# Minibinder mutations against phage tail protein E

Target, phage tail protein E from Hyphomicrobiales (possibly one domain of it): MSKPKSATVTLEFPIEEVDGTPLETPITQLTFRRMKAKDALTMEGIDGKTEAGFALYAALAGVEPAVIAELDTDDLTAITEKVAPLMGKSGEAMLRQAMAKAAAEAAKASGETSSSDSDGKPDAP

Starting design, a 66-residue minibinder: SLSKQQIKTIVIYILHAIAYLPYKKFKRWAEKKYGKGSPEAEKAIREIKEALDRLLKILEEFVMNQ

Co-folded model of the target and the binder:
């Protein structure tokens, strides 16, 4: 069983600006390294769970957190699937179990609400 | 190297990050549809935020019990 040392994700929706500032060259892919123990320490100084999650992905990819915040939702999902093996065996298992639980809870919520067309309304997770 | 508790915390942070982008997308949609600051937009945004917060709490408890 091989354990990847990194994962490269090609973005379906390249990032063309960050915080309203156009990039010289759009970001079309991101490469994430394996998680290290120091990454847990880096996140402890960050207010906000969302911000800490962005900071983690930014550290693994060698970019600023604002870059992660510009990702399309589909690309963030794809990234998360590729990063899971980089968290070590225990971390991968826990993340995958949590994502499966999230999918089950989302399916339960959809089954409890009546189906109706939305006016281009994006789906909630 | 990483403790079990550190792994749980990291997973929780990832779940919050994953939920934020669709929430932000929904917020922009509601503001465009109803007008920023309108009662209709504020109600729609509050409802989805509350639903996501409930989901995230369920997921946090699930992760912490592993």
């Amino acid at each position: 069983m091989s354990k990847p040392k990194s994962a490269t994700v090609t973005l379906e929706f390249p990032i063309e600006e960050v915080d309203g500032t156009p990039l010289e060259t759009p970001i079309t892919q991101l490469t994430f390294r394996r998680m290290k123990a120091k990454d847990a320490l880096t996140m402890e100084g960050i207010d906000g769970k969302t911000e800490a999650g962005f900071a983690l992905y930014a550290a693994l990819a060698g970019v600023e957190p604002a870059v992660i915040a510009e990702l399309d939702t589909d690309d963030l999902t794809a990234i998360t699937e590729k990063v899971a093996p980089l968290m070590g065996k225990s971390g991968e298992a826990m993340l995958r179990q949590a994502m499966a639980k999230a999918a089950a809870e989302a399916a339960k919520a959809s089954g409890e609400t009546s189906s109706s067309d939305s006016d281009g309304k994006p789906d909630a997770p | 190297s990483l403790s079990k508790q550190q792994i749980k915390t990291i997973v929780i942070y990832i779940l919050h990050a994953i939920a934020y982008l669709p929430y932000k997308k929904f917020k922009r949609w509601a503001e465009k549809k109803y007008g920023k600051g309108s009662p209709e937009a504020e109600k729609a945004i509050r409802e989805i935020k509350e639903a996501l917060d409930r989901l995230l709490k369920i997921l946090e408890e699930f992760v912490m019990n592993q």

The site was a largely nonpolar surface formed by several target helices, together with the target's C-terminal tail. The binder's first helix ran along this surface, and its second lay mainly against the target helix spanning Met94 to Glu105. All structures and binding outcomes here were computed predictions, never measurements. Mutated positions always belong to the binder.

Mutant 1. With isoleucine 58 changed to glutamate, predicted affinity fell below the starting design's. Ile58 had rested against target Glu105. The glutamate formed a salt bridge with target Lys101 but put a negative charge beside Glu105, which may have outweighed it.

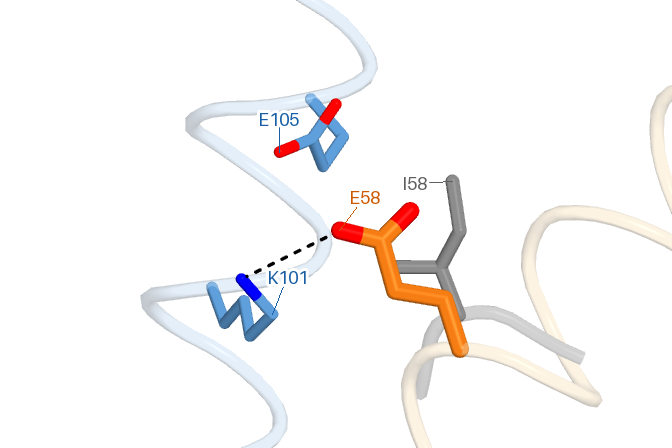
Isoleucine 58 to glutamate near target Lys101 and Glu105, with the old side chain gray, the new one orange and target residues blue. The close-ups each come from a single predicted structure, whose polar contacts are dashed; the text counts only contacts that most of the models share.

Mutant 2. For threonine 9 to asparagine, expected binding was on par with the starting design's. Neither side chain made lasting contact with the target, which probably explains the tolerance.

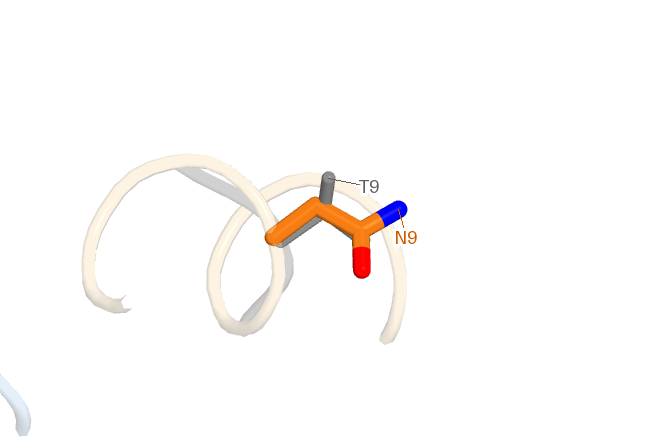
Threonine 9 to asparagine, with no target residue close enough to draw.

Mutant 3. Lysine 33 to arginine, glutamate 60 to leucine and phenylalanine 62 to serine together gave far inferior predicted binding. Salt bridges from Lys33 to target Asp119 and from Glu60 to target Lys49 vanished, as did the Phe62 ring's contact with target Gln97, Ala98 and Lys101. None of the replacements held on to the target, and the losses could not be apportioned.

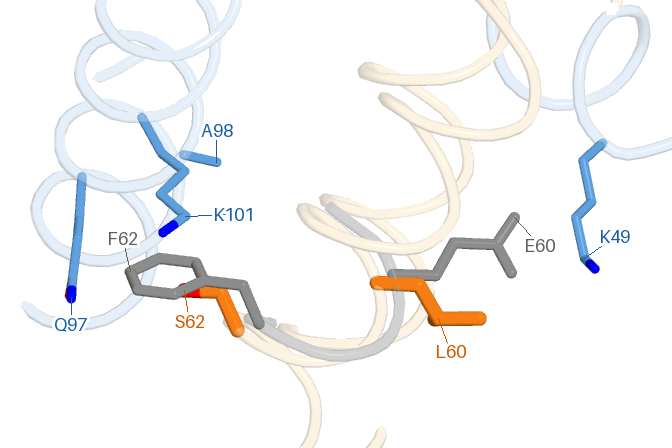
Phenylalanine 62 to serine and glutamate 60 to leucine, with target Lys49, Gln97, Ala98 and Lys101.

Mutant 4. With alanine 17 to leucine, leucine 59 to methionine and valine 63 to isoleucine, modelled affinity stayed about the same. Leu17 reached beyond target Gly53 and Phe54 to Tyr57 and Leu76, Met59 added target Ala98, and Ile63 traded target Met94 for Ala98. Binder Leu15, Ile18 and Phe62 lost contacts, perhaps cancelling the gains.

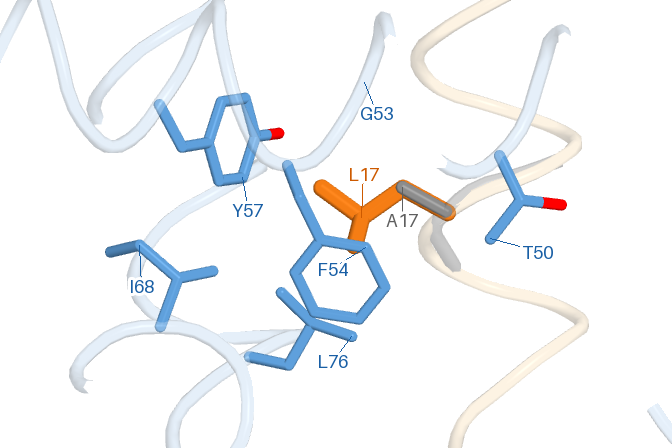
Alanine 17 to leucine, with target Gly53, Phe54, Tyr57 and Leu76.

Mutant 5. For leucine 15 to lysine, expected binding was far weaker than the starting design's. Leu15 had lain against target Ala98, and the mutant could not be placed on the target with confidence. A charge was probably costly in this nonpolar spot.

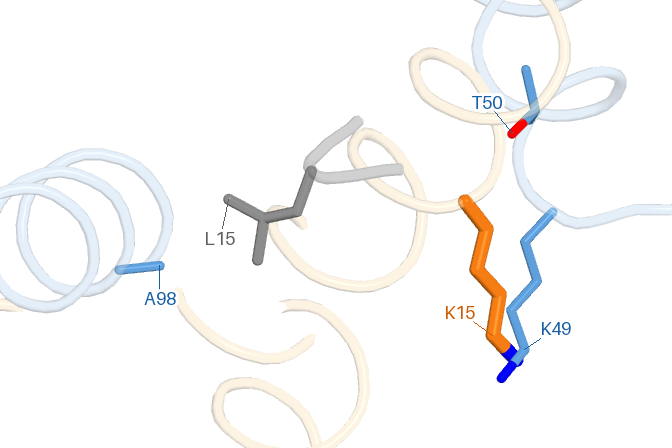
Leucine 15 to lysine, overlaid on the earlier design's pose, with target Lys49, Thr50 and Ala98.

Mutant 6. Leucine 2 to tyrosine, isoleucine 14 to phenylalanine and isoleucine 58 to aspartate together proved inferior in the prediction. Tyr2 exchanged target Met35 for Lys36, while Phe14 kept its nonpolar neighbours and added Met35. Asp58 left target Glu105 and only grazed Lys101, and the binder's salt bridge to target Asp119 was lost. No single cause could be isolated.

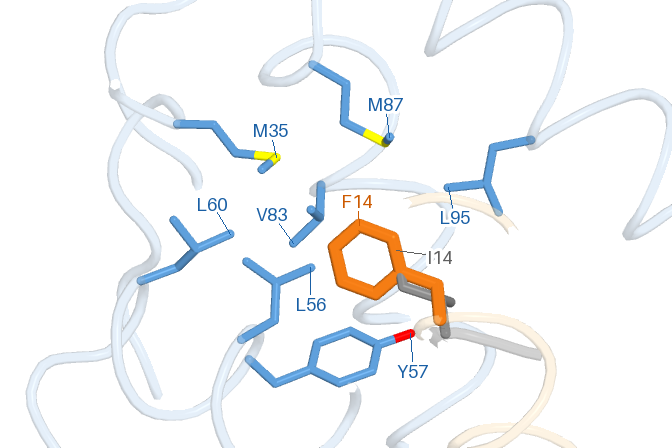
Isoleucine 14 to phenylalanine, with target Met35, Leu56, Tyr57, Met87 and Leu95.

Mutant 7. With alanine 17 to valine, leucine 21 to isoleucine and isoleucine 58 to glutamate, predicted affinity increased. Val17 added target Tyr57 and Leu76 to the alanine's contacts, and Ile21 kept target Leu76 while swapping Leu71 for Thr77. Glu58 again sat beside the like charge of target Glu105. As it had been unfavorable alone, the gain probably came from one or both branched side chains fitting around target Leu76. All three mutations were carried forward as the best design so far.

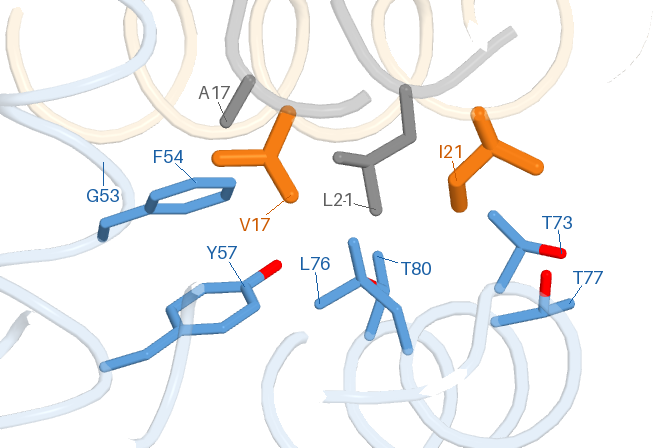
Alanine 17 to valine and leucine 21 to isoleucine, with target Gly53, Phe54, Tyr57, Leu76 and Thr77.

Mutant 8. For tyrosine 20 to arginine, expected binding was weaker than that of the best design so far. The ring had covered target Thr50, Phe54 and Leu76, whereas arginine reached only Thr50, apparently a poor cover for this hydrophobic patch. The salt bridge from binder Lys25 to target Asp74 also disappeared.

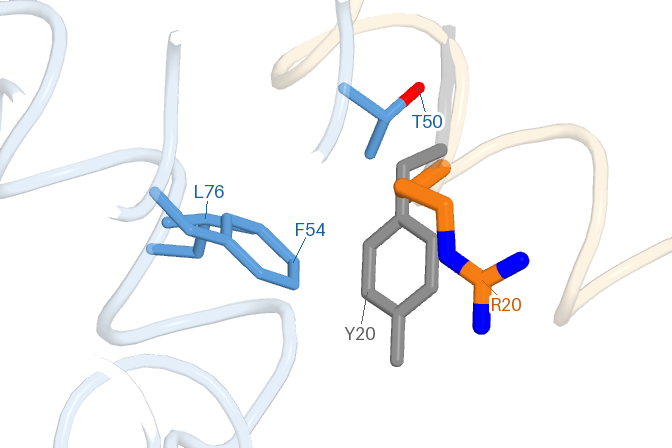
Tyrosine 20 to arginine, with target Thr50, Phe54 and Leu76.

Mutant 9. Isoleucine 14 to valine was indistinguishable from the best design so far in modelled binding. Both side chains met target Met87 and Leu95, so the extra carbon seemed dispensable.

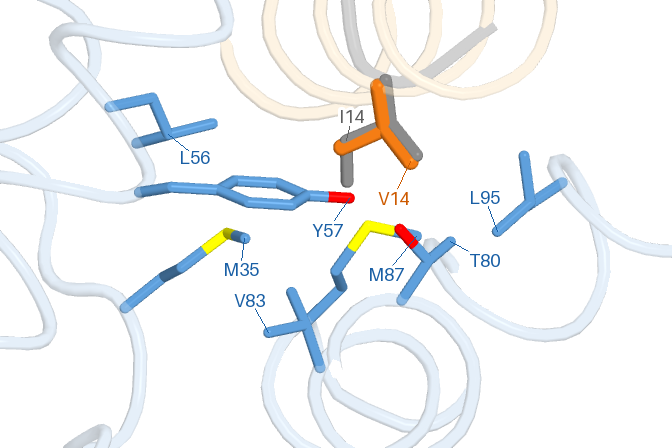
Isoleucine 14 to valine, with target residues including Met87 and Leu95.

Mutant 10. With histidine 16 to glycine, isoleucine 21 to glutamine and phenylalanine 26 to aspartate, predicted affinity decreased. Gly16 gave up target Lys49 for a backbone hydrogen bond to Thr50. Gln21 left target Leu76, touched Thr73 and hydrogen-bonded to Thr77, while Asp26 lost the ring's hold on target Lys121 and Pro122. The new hydrogen bonds apparently did not repay the lost packing, and glycine may also have loosened the helix.

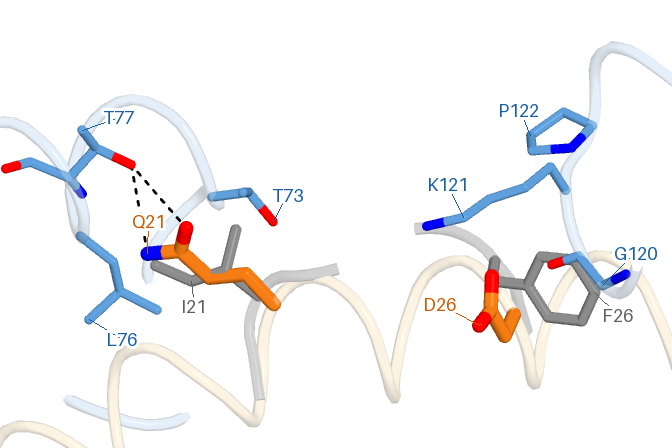
Isoleucine 21 to glutamine and phenylalanine 26 to aspartate, with target Thr73, Leu76, Thr77, Lys121 and Pro122.

Mutant 11. For serine 1 to valine, expected binding was weaker. Both residues merely brushed target Ala37. Binder Trp29 lost target Pro122, but the local contacts offered no explanation.

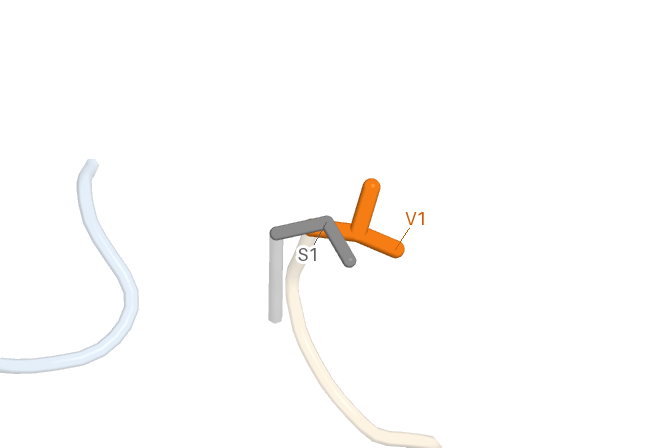
Serine 1 to valine, with no target residue close enough to draw.

Mutant 12. Valine 11 to alanine, phenylalanine 26 to leucine and leucine 52 to glutamate together gave inferior computed binding. Val11 had nestled among target Met87, Gly91, Met94 and Leu95, and alanine kept only Met87. Leu26 retained its contacts and added target Ala124, while Glu52 let go of target Pro125. Lost hydrophobic contact at position 11, 52 or both was a plausible cause.

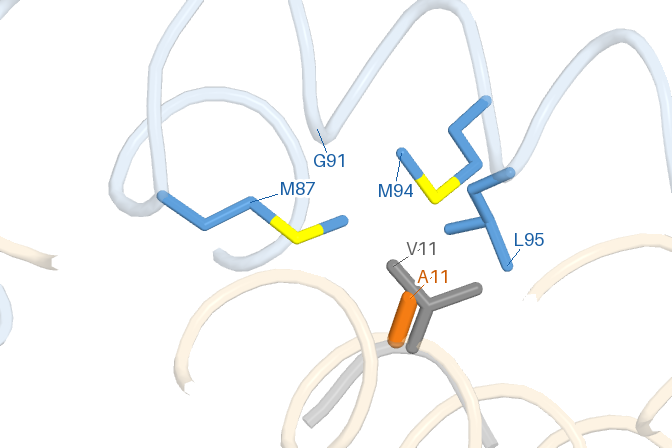
Valine 11 to alanine, with target Met87, Gly91, Met94 and Leu95.

Mutant 13. With phenylalanine 62 changed to tyrosine, predicted affinity held about steady. Either ring lay across target Gln97, Ala98 and Lys101, and the hydroxyl seemed to add little.

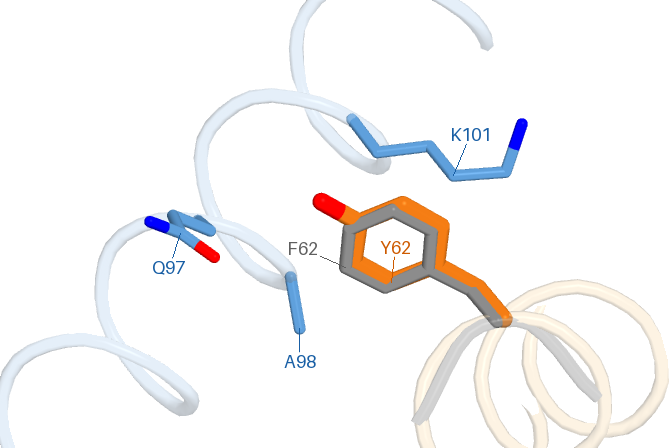
Phenylalanine 62 to tyrosine, with target Gln97, Ala98 and Lys101.

Mutant 14. For arginine 28 to asparagine, expected binding matched the best design so far. Arg28 had only skimmed target Thr73, so there was probably little to lose when asparagine fell out of reach.

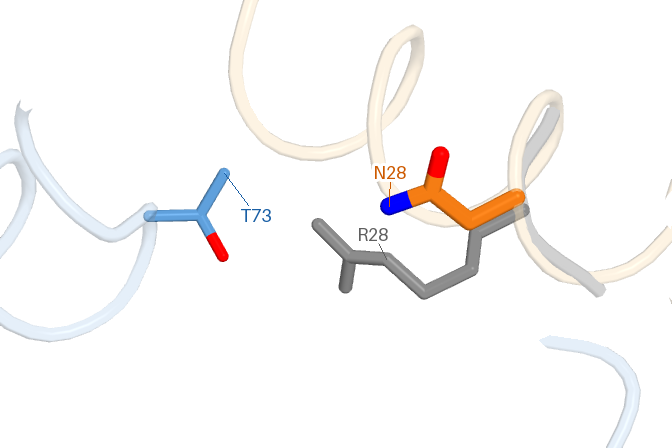
Arginine 28 to asparagine, with target Thr73.

Mutant 15. Leucine 15 to alanine was inferior to the best design so far in modelled binding. Alanine lost the leucine's contacts with target Leu95 and Ala98, and nearby binder Val11 lost target Met87 and Gly91. Together with the lysine mutant, this suggested that the position needed both bulk and nonpolar character.

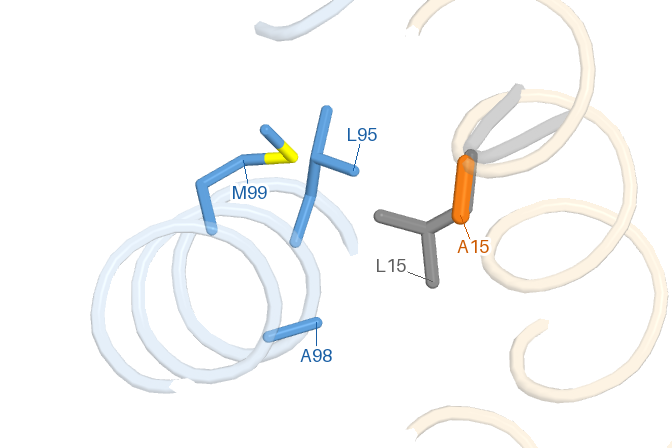
Leucine 15 to alanine, with target Leu95, Ala98 and Met99.

Mutant 16. With serine 1 changed to tyrosine, predicted affinity fell. Like serine, tyrosine scarcely reached target Ala37, and farther away binder Phe26 lost target Lys121. As with valine, the contacts gave no clear reason.

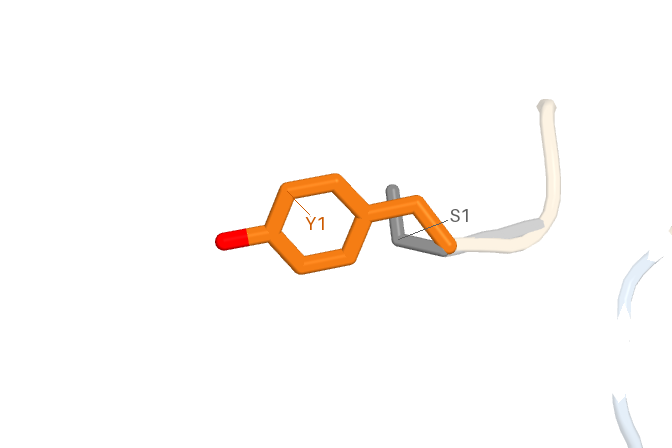
Serine 1 to tyrosine, with no target residue close enough to draw.

Mutant 17. For arginine 28 to lysine, isoleucine 48 to glutamine and phenylalanine 62 to valine, expected binding was weaker. Lys28 lost a marginal contact with target Thr73, Gln48 lost target Ala124, and Val62 kept target Gln97 and Lys101 but not Ala98. Since position 28 had tolerated asparagine, the other two mutations were likelier causes.

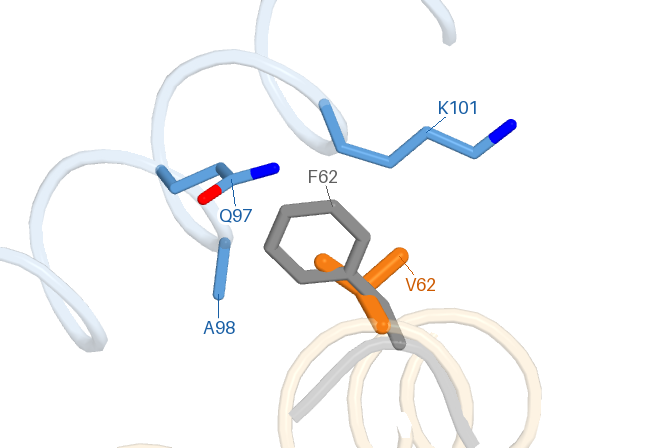
Phenylalanine 62 to valine, with target Gln97, Ala98 and Lys101.

Mutant 18. Proline 22 to lysine was superior to the best design so far in predicted binding, and was kept. Pro22 had touched target Pro125. The lysine made no lasting contact, while binder Ile48 picked up Pro125. Contacts alone did not explain the gain, though removing a proline may have steadied the first helix.

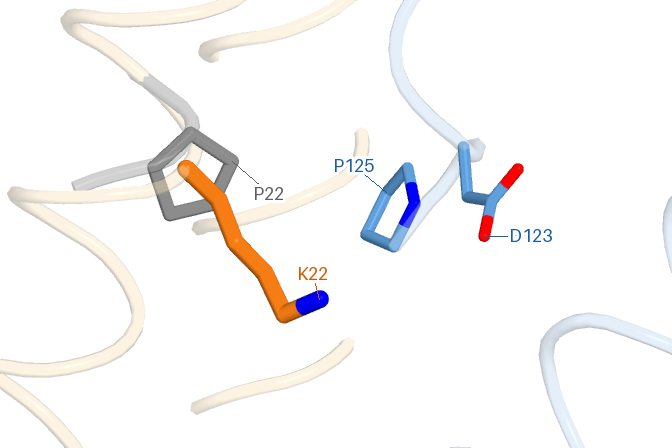
Proline 22 to lysine, with target Asp123 and Pro125.

Mutant 18 was the best design overall, with a confidently modelled interface and stronger predicted binding than the start. It carried alanine 17 to valine, leucine 21 to isoleucine, proline 22 to lysine and isoleucine 58 to glutamate.

Final design: SLSKQQIKTIVIYILHVIAYIKYKKFKRWAEKKYGKGSPEAEKAIREIKEALDRLLKELEEFVMNQ

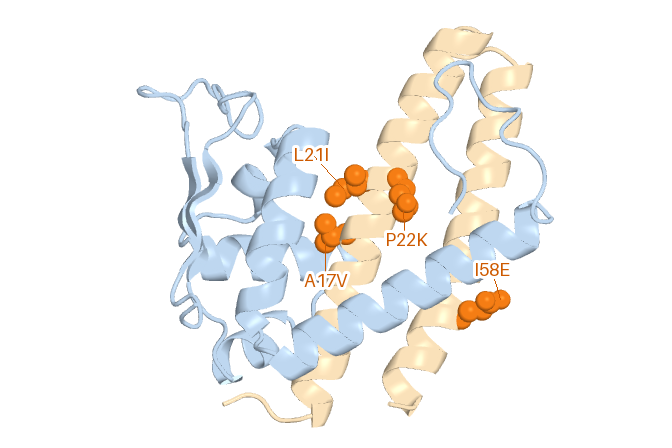
The final complex, with the target pale blue, the binder pale orange and side chains that differ from the start as orange spheres.

The predictions favored a continuous nonpolar face on the binder's first helix. Single mutations most clearly supported a bulky aliphatic residue at 15, against target Leu95 and Ala98, and an aromatic ring at 20, over target Phe54 and Leu76. Isoleucine or valine served at 14, and lysine was preferred to proline at 22. Combined mutations suggested, less firmly, branched nonpolar residues at 11, 17 and 21 and a ring at 62, where phenylalanine and tyrosine both served. They also hinted at keeping hydrophobic residues at 26, 48 and 52 along the target's tail, and the salt bridges from binder Lys33 and Glu60.

Positions 9 and 28 tolerated asparagine. The predictions disfavored a positive charge at 15 or 20, shrinking Leu15, and replacing Ser1 with valine or tyrosine. They also argued against an acid at 58, beside target Glu105, even though the final design retained one.